The binder covered a surface of a cyanobacterial BolA family transcriptional regulator where helices run alongside the edge of a beta sheet. The helices offered methionines, a tyrosine and an arginine, while the edge strand and the histidine-bearing loop before it offered backbone groups for hydrogen bonding. All structures and binding changes here came from a computer model judging predicted interfaces, and none was measured.

Target sequence: MDATATIKTILQEKIGATIVEIEDRSDLHKHHQGRMNAPVGSGHYDAIVVAASFAGKTMMQQHRMVYAALSDQMQTTIHALSLKTYTPEQWQQI

Starting 92-residue minibinder: SKKEVVRKVRKLIKKIKKSKDPKEILKLLDEMLEILAKSDEDVSEIFSFALTLYEIIRFRKEKGVLTKEQLKSLVKDHAAILKKAVKKFEKN

Predicted complex (target, then binder):
Amino acid sequence: MDATATIKTILQEKIGATIVEIEDRSDLHKHHQGRMNAPVGSGHYDAIVVAASFAGKTMMQQHRMVYAALSDQMQTTIHALSLKTYTPEQWQQI
Amino acid sequence: SKKEVVRKVRKLIKKIKKSKDPKEILKLLDEMLEILAKSDEDVSEIFSFALTLYEIIRFRKEKGVLTKEQLKSLVKDHAAILKKAVKKFEKN
Repeated sequence: MDATATIKTILQEKIGATIVEIEDRSDLHKHHQGRMNAPVGSGHYDAIVVAASFAGKTMMQQHRMVYAALSDQMQTTIHALSLKTYTPEQWQQI
Repeated sequence: SKKEVVRKVRKLIKKIKKSKDPKEILKLLDEMLEILAKSDEDVSEIFSFALTLYEIIRFRKEKGVLTKEQLKSLVKDHAAILKKAVKKFEKN
């Protein structure tokens, strides 16, 4: 299973994310080699996560909700994550 | 001020790069996060990368799966990422 698809599914299920935009910046050459579901050595991701459950929370609290949901991935596949979090209301104003 | 944040964060990055002790690195990252949290500048990118490194080290240390080799690799890669983010912040 693609690591980005796994991360998206987890965030949708555990924190009710309505939008998850995620990019694996580290994995392009390995995809050309036909590898599937292997851990990626660099594991660099950019993510935008939109969830109503972020309402009333600081940026640190929002980010920690994401990291807690992804605790297994933080131990294995995620090496670096650039994270932006929004409520649906904040997202609509962009 | 932007110059003050840049100076303090770069100093902490240097200390983190020199350390081989995960407890010391977590303390240095906590100091960095505190500086960033108190800033009225837009430091969200630097904060995100610093918090990511902190949580990766904390999770792996808690599970007993953080090797010295992994820590060295994480620190090397994240120091480069943090330096780039600081340079981008300074330019803006």

At the start, the binder's third helix ran from target M59 and M60, past Y67 and the strand residues L81 to L83, to M74 and Q75. Its fourth helix covered target H44, H79 and A80. Each design below was made from, and compared with, the best sequence up to that point, called the parent sequence.

## Design 1: F47V

F47V in the binder was predicted to leave affinity for the target about the same. On helix 3, the phenylalanine had rested against target M59 and M60. Valine reached only M59, but binder L33 picked up M60, which may have compensated for the missing ring. The change was not kept.

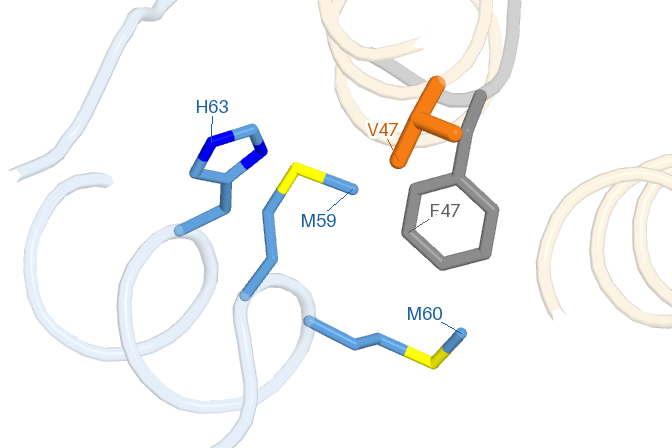
F47V beside target M59, M60 and H63, with the old side chain in gray, the new one in orange and target residues in blue. Only one of the repeated predictions is pictured each time, with dashes for its possible hydrogen bonds; some don't hold up in repeat predictions, and the text doesn't count them.

## Design 2: F47W/H78Y

In the model, F47W/H78Y made the binder less sticky toward the target. Binder F47 had covered target M59 and M60, while H78 on helix 4 had touched target A80 and hydrogen bonded to the H79 backbone. The larger rings may have fitted poorly, but the variant could not be placed reliably, so its contacts were unknown.

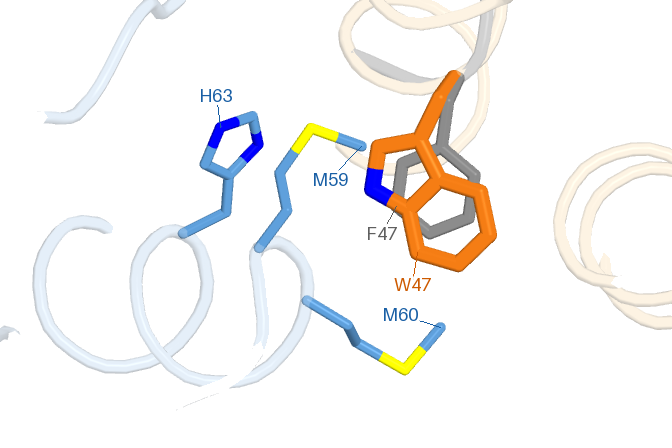
F47W laid onto the parent sequence's pose, with target M59, M60 and H63.

## Design 3: L51N/E55H

The thing to know about L51N/E55H is that it weakened the predicted interaction. Both original residues, a turn apart on helix 3, had leaned on target Y67, and E55 had formed a salt bridge with target R64. No dependable pose emerged. Giving up a hydrophobic side chain and a negative charge together was a plausible cause.

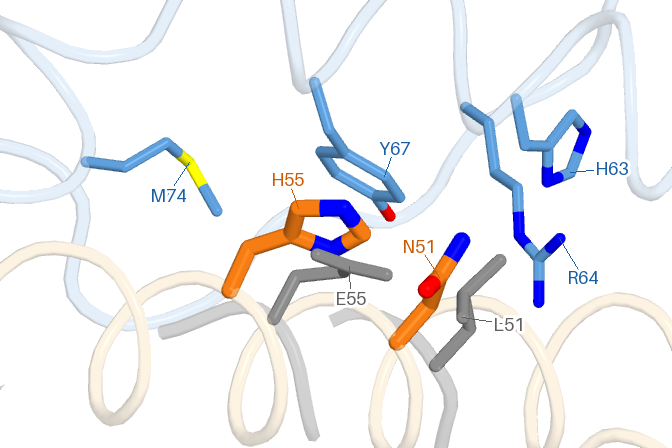
L51N/E55H with target H63, R64, Y67 and M74.

## Design 4: F49I/T52S

The computed binding call for F49I/T52S was a large gain. Both helix 3 positions faced the target's edge strand. F49 had lain against target L81 and S82, whereas isoleucine only grazed S82. Serine kept the threonine's hydrogen bond to the target L81 backbone, but gave up its bond to Y67 and its packing on A80 and L81.

Binder R60 and H78 also lost hydrogen bonds to the target backbone, so the contacts alone did not explain the gain. Smaller side chains may have let the helix settle more comfortably against the strand. Both changes went into the new parent sequence.

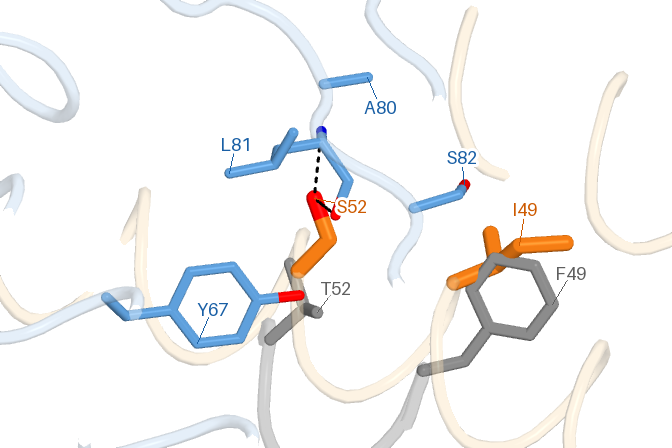
F49I/T52S with target Y67, A80, L81 and S82.

## Design 5: K63Q/S73H

K63Q/S73H was expected to lower affinity for the target. At the end of helix 3, glutamine lay against target Q75 as lysine had, and on helix 4, histidine brushed target H79 as lightly as serine had. The pair removed a positive charge and added bulk at the rim, but the contacts showed no clear cause.

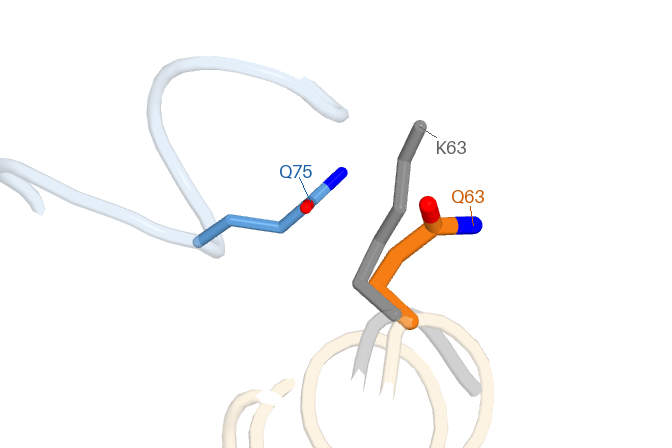
K63Q with target Q75.

## Design 6: L74Q/D77M

As modelled, L74Q/D77M rendered the binder far less sticky. Both helix 4 positions still touched target H79, but the hydrogen bond to it moved from binder position 77 to 74. Binder R60 also traded a backbone bond at target I78 for one at Q75. The histidine may have been better served by a nonpolar leucine beside a charged hydrogen bond acceptor than by the neutral replacements.

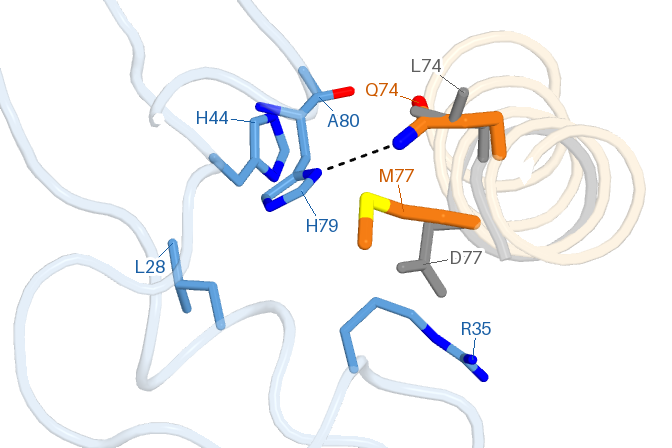
L74Q/D77M with target L28, R35, H44, H79 and A80.

## Design 7: S73W

The main point about S73W is that it weakened the modelled interaction. Serine had only skimmed target H79, and tryptophan found no lasting partner. A turn along helix 4, binder D77 let go of H79 and hydrogen bonded to target H44 instead. That suggested an indirect cost, with a bulky rim residue disturbing a useful neighbor.

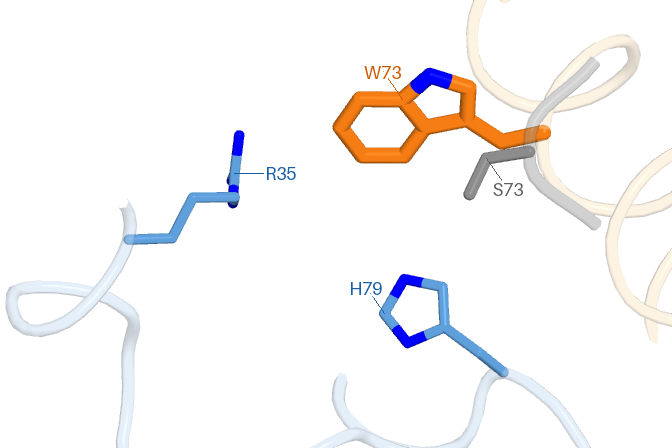
S73W with target R35 and H79.

## Design 8: V6I/L51A

For V6I/L51A, the predicted call on binding was a loss. Binder position 6, on helix 1, made no stable target contact in either form. L51 had touched target H63 and Y67, while alanine kept only Y67. Thinner packing may have contributed, though an effect of V6I on the binder's own fold could not be excluded.

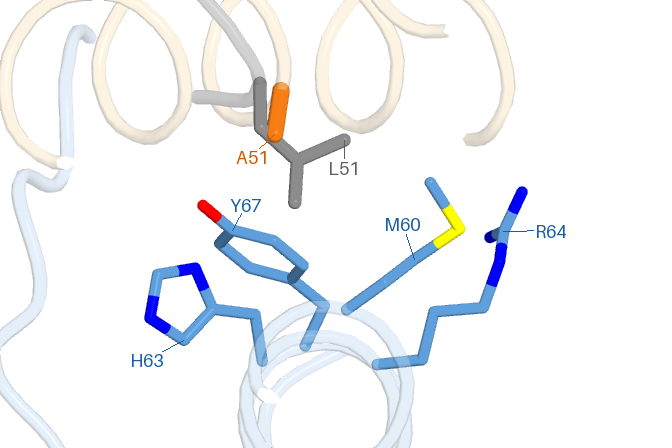
L51A with target M60, H63, R64 and Y67.

## Design 9: S52H/E55H

S52H/E55H was expected to reduce affinity sharply. Binder S52 had hydrogen bonded to the target L81 backbone, and E55 had paired with target R64. The variant had no trustworthy placement, so any explanation was tentative: histidine was probably bulky for the space by the strand, and it could not supply glutamate's negative charge.

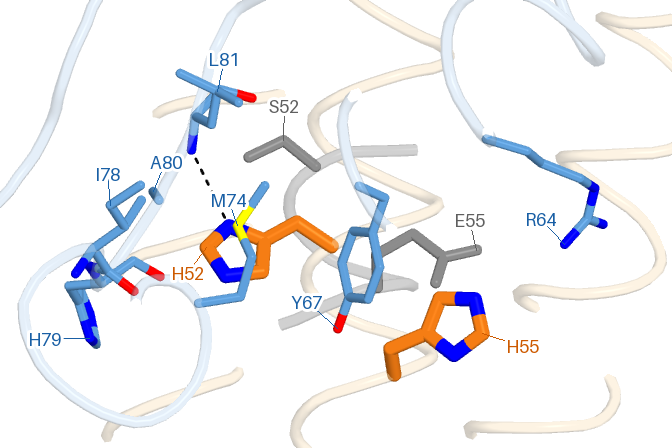
S52H/E55H with target R64, Y67, M74, I78, H79, A80 and L81.

## Design 10: E55N/F59L

In the prediction, E55N/F59L left the binder much less sticky toward the target. Along with E55's salt bridge to target R64, it removed the helix 3 ring that had spanned target Y67, S71 and M74. The new binding arrangement was too uncertain to read. Neutral asparagine was a reasonable suspect, but the leucine's share was unknown.

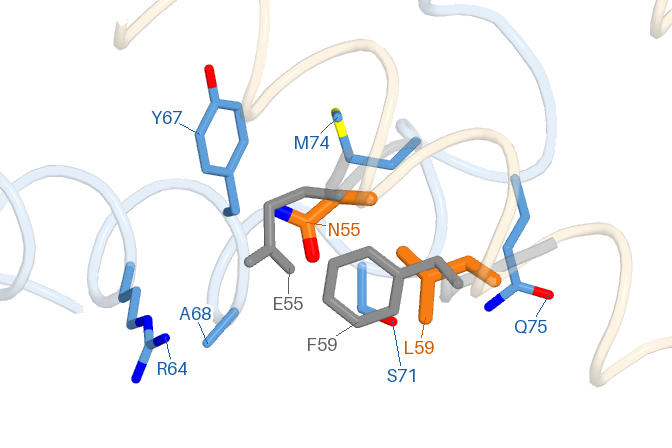
E55N/F59L with target R64, Y67, A68, S71, M74 and Q75.

## Design 11: L74Y/I81L

The thing to know about L74Y/I81L is that it greatly weakened the computed interaction. Tyrosine still lay on target H79, and binder position 81 stayed marginal, grazing target R25 and A80 instead of H44 and A80. Binder D77 gained a hydrogen bond to target H44, and binder R60 again swapped the I78 backbone for Q75. These shifts hinted at a disturbed fit around the target's loop.

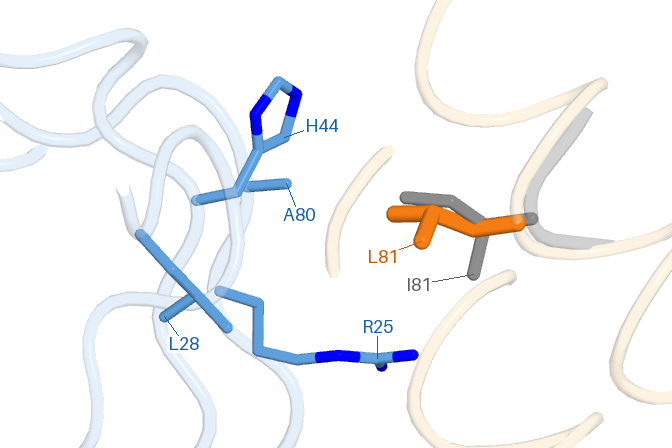
I81L with target R25, L28, H44 and A80.

## Design 12: S48R/D77L

The modelled binding call for S48R/D77L was a large loss. On helix 3, S48 had hydrogen bonded to the target L83 backbone, whereas arginine brought its positive charge up against target K84. Leucine at binder position 77 touched target H79 and A80 but could not make aspartate's hydrogen bond to H79. Charge repulsion and the missing bonds could each have hurt.

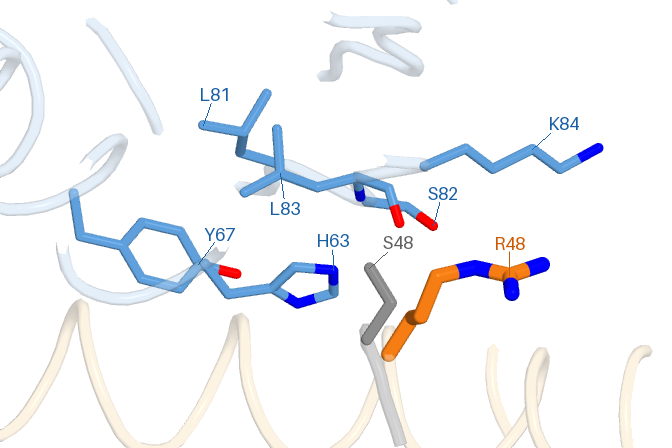
S48R with target H63, Y67, L81, S82, L83 and K84.

## Design 13: I56V

I56V in the binder was expected to raise affinity for the target. On helix 3, isoleucine had touched target M74 and H79, and valine kept only M74. Valine is similarly hydrophobic and branched but one carbon smaller, so it may have eased crowding against the target's loop. I56V joined F49I/T52S in the parent sequence.

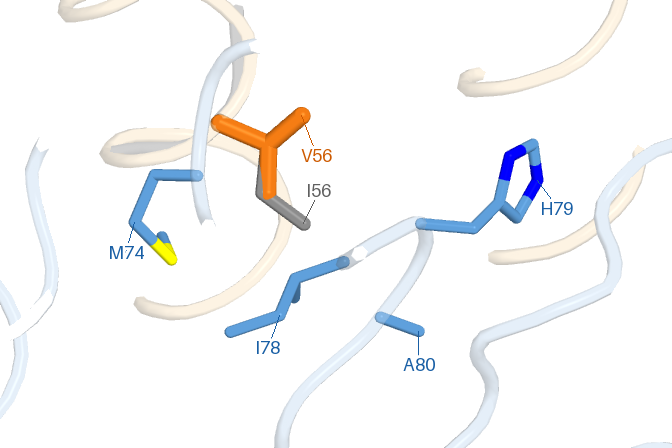
I56V with target M74, I78, H79 and A80.

## Design 14: I49L/F59W

I49L/F59W made the binder less sticky in the model. Leucine, like isoleucine, only brushed target S82. Tryptophan kept the phenylalanine's contacts with target S71 and M74 but lost Y67, while binder S48 gained a hydrogen bond to target S82. The larger ring may have sat awkwardly, although it was not tested alone.

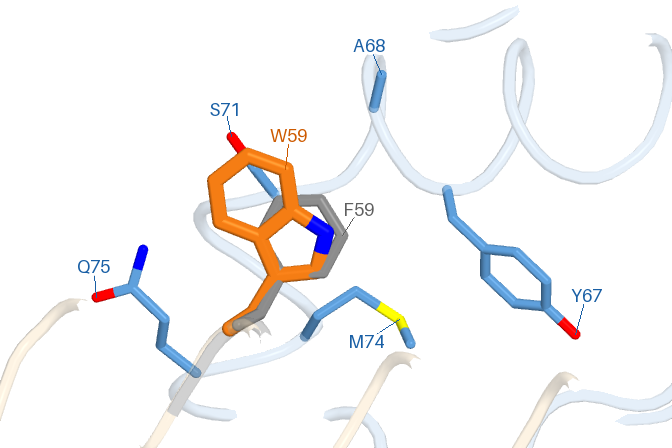
F59W with target Y67, A68, S71, M74 and Q75.

## Design 15: E55R

What mattered about E55R was that it severely weakened the predicted interaction. Arginine still lay against target Y67 and also touched R64, but the salt bridge had become a close pairing of positive charges. With no other change involved, this was the clearest evidence that charge mattered at binder position 55.

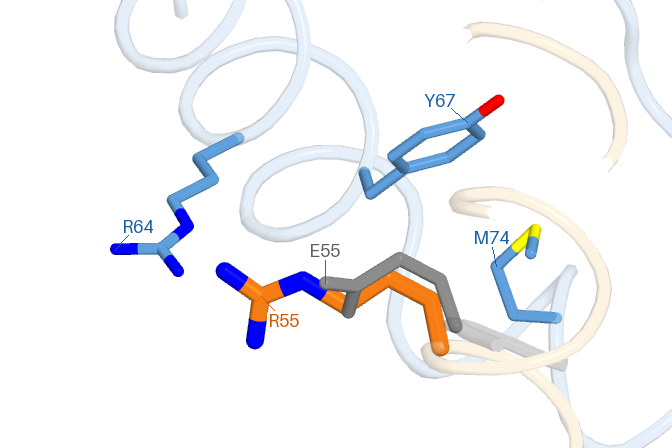
E55R with target R64, Y67 and M74.

## Design 16: F59I/I81M

The predicted binding call for F59I/I81M was a gain. Isoleucine kept only target M74 from the ring's former contacts with Y67, S71 and M74. On helix 4, methionine settled against target A80, whereas isoleucine had hardly reached H44. Binder V65, in the loop between the helices, also met target Q75. The new packing may have outweighed what was lost, but neither change could be credited alone. Both entered the parent sequence.

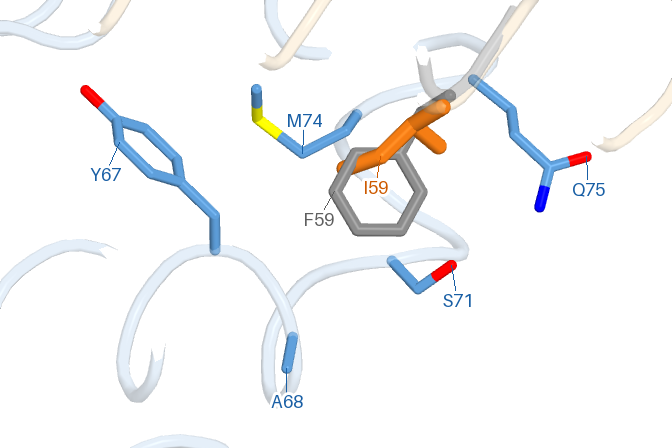
F59I with target Y67, A68, S71, M74 and Q75.

## Design 17: L51W/I59L

L51W/I59L was expected to lower affinity substantially. Binder L51 had nestled among target M60, H63 and Y67, and tryptophan exchanged H63 for R64. Leucine at binder position 59 still touched target M74, but binder V65 lost target Q75. A large ring beside the salt bridge, or different branching at 59, could have shifted the fit.

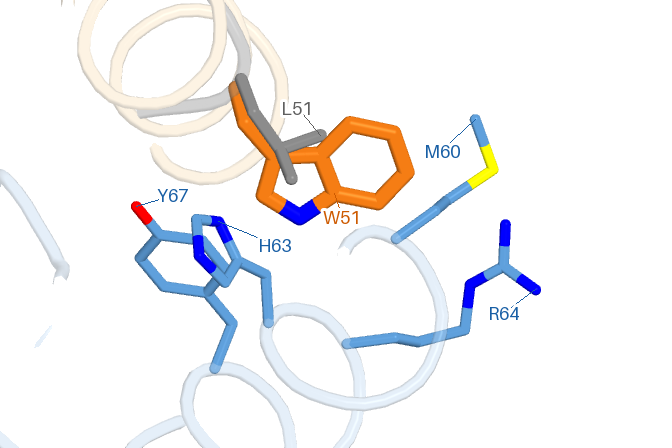
L51W with target M60, H63, R64 and Y67.

## Design 18: E34D/L51A

As computed, E34D/L51A left the binder about as sticky as before. Position 34 on helix 2 had no consistent target contact either way. Alanine lost target M60 and only skimmed H63 and Y67, but binder F47 reached H63 and the binder S52 backbone hydrogen bonded to Y67. Those contacts may have compensated here, with a different parent sequence and partner change from design 8. Neither change was kept.

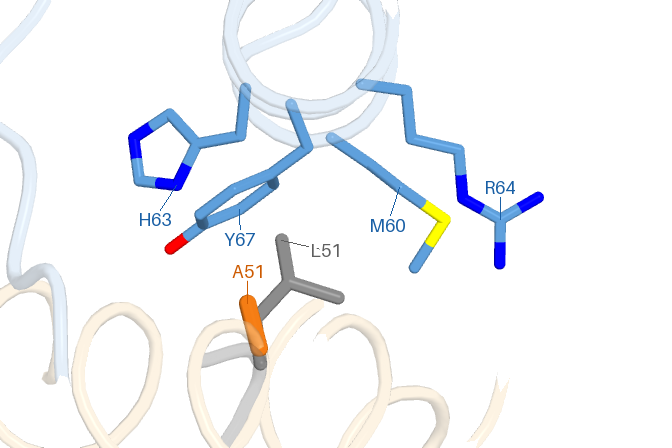
L51A with target M60, H63, R64 and Y67.

## Design 19: Y54W/V56M

The point to take from Y54W/V56M is that it greatly weakened the modelled interaction. On helix 3, tryptophan pressed on target R64, which tyrosine had scarcely reached. Methionine extended beyond target M74 to I78, H79 and A80, while binder V65 lost target Q75. Crowding at position 56 would agree with design 13, although the tryptophan may also have contributed.

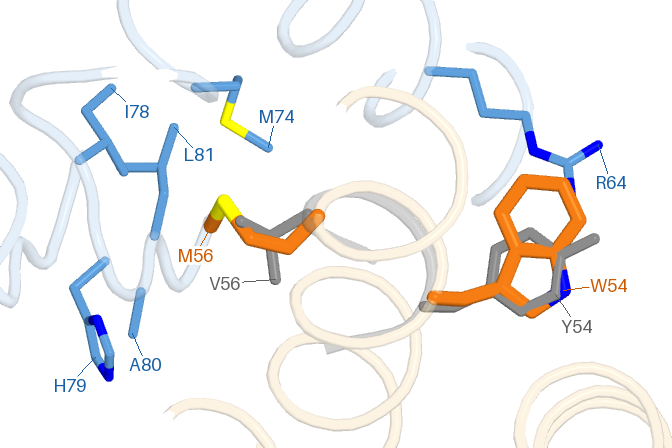
Y54W/V56M with target R64, M74, I78, H79, A80 and L81.

## The resulting sequence and the target's preferences

The best overall was design 16, which carried F49I/T52S/I56V/F59I/I81M. It was predicted to bind far better than the start, and its interface was modelled with confidence.

Final sequence: SKKEVVRKVRKLIKKIKKSKDPKEILKLLDEMLEILAKSDEDVSEIFSIALSLYEVIRIRKEKGVLTKEQLKSLVKDHAAMLKKAVKKFEKN

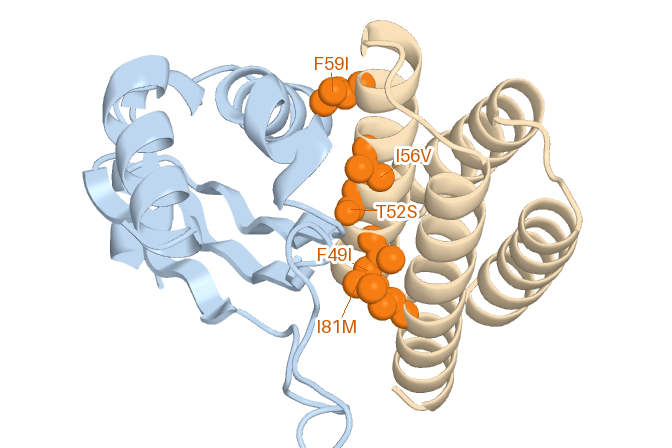
The whole final complex, with the target in pale blue, the binder in pale orange and side chains that differ from the start as orange spheres.

The predictions favored keeping a set of polar anchors. Binder E55 supplied a negative charge opposite target R64, and the small serines at 48 and 52 hydrogen bonded to the target backbone at L83 and L81. Binder R60 bonded to the backbone of target M74 and I78, while binder D77, flanked by L74, held target H79.

Around those anchors, the favored side chains were hydrophobic and mostly modest in size: binder V56 and I59 on target M74, binder M81 on target A80, and binder I49 beside the strand. Binder F47 and L51 covered the target's helical patch from M59 to Y67, where valine at 47 was tolerated and alanine at 51 gave mixed results. Many of these preferences came from paired changes, so the best isolated were valine over isoleucine at 56 and glutamate over arginine at 55.

The predictions argued against placing positive charge next to target R64 or K84, replacing binder D77 with a hydrophobic residue, or adding large aromatics. Every design that introduced tryptophan or tyrosine fared worse. On this surface, the model tended to favor compact side chains and matched polar groups over simply touching more of the target.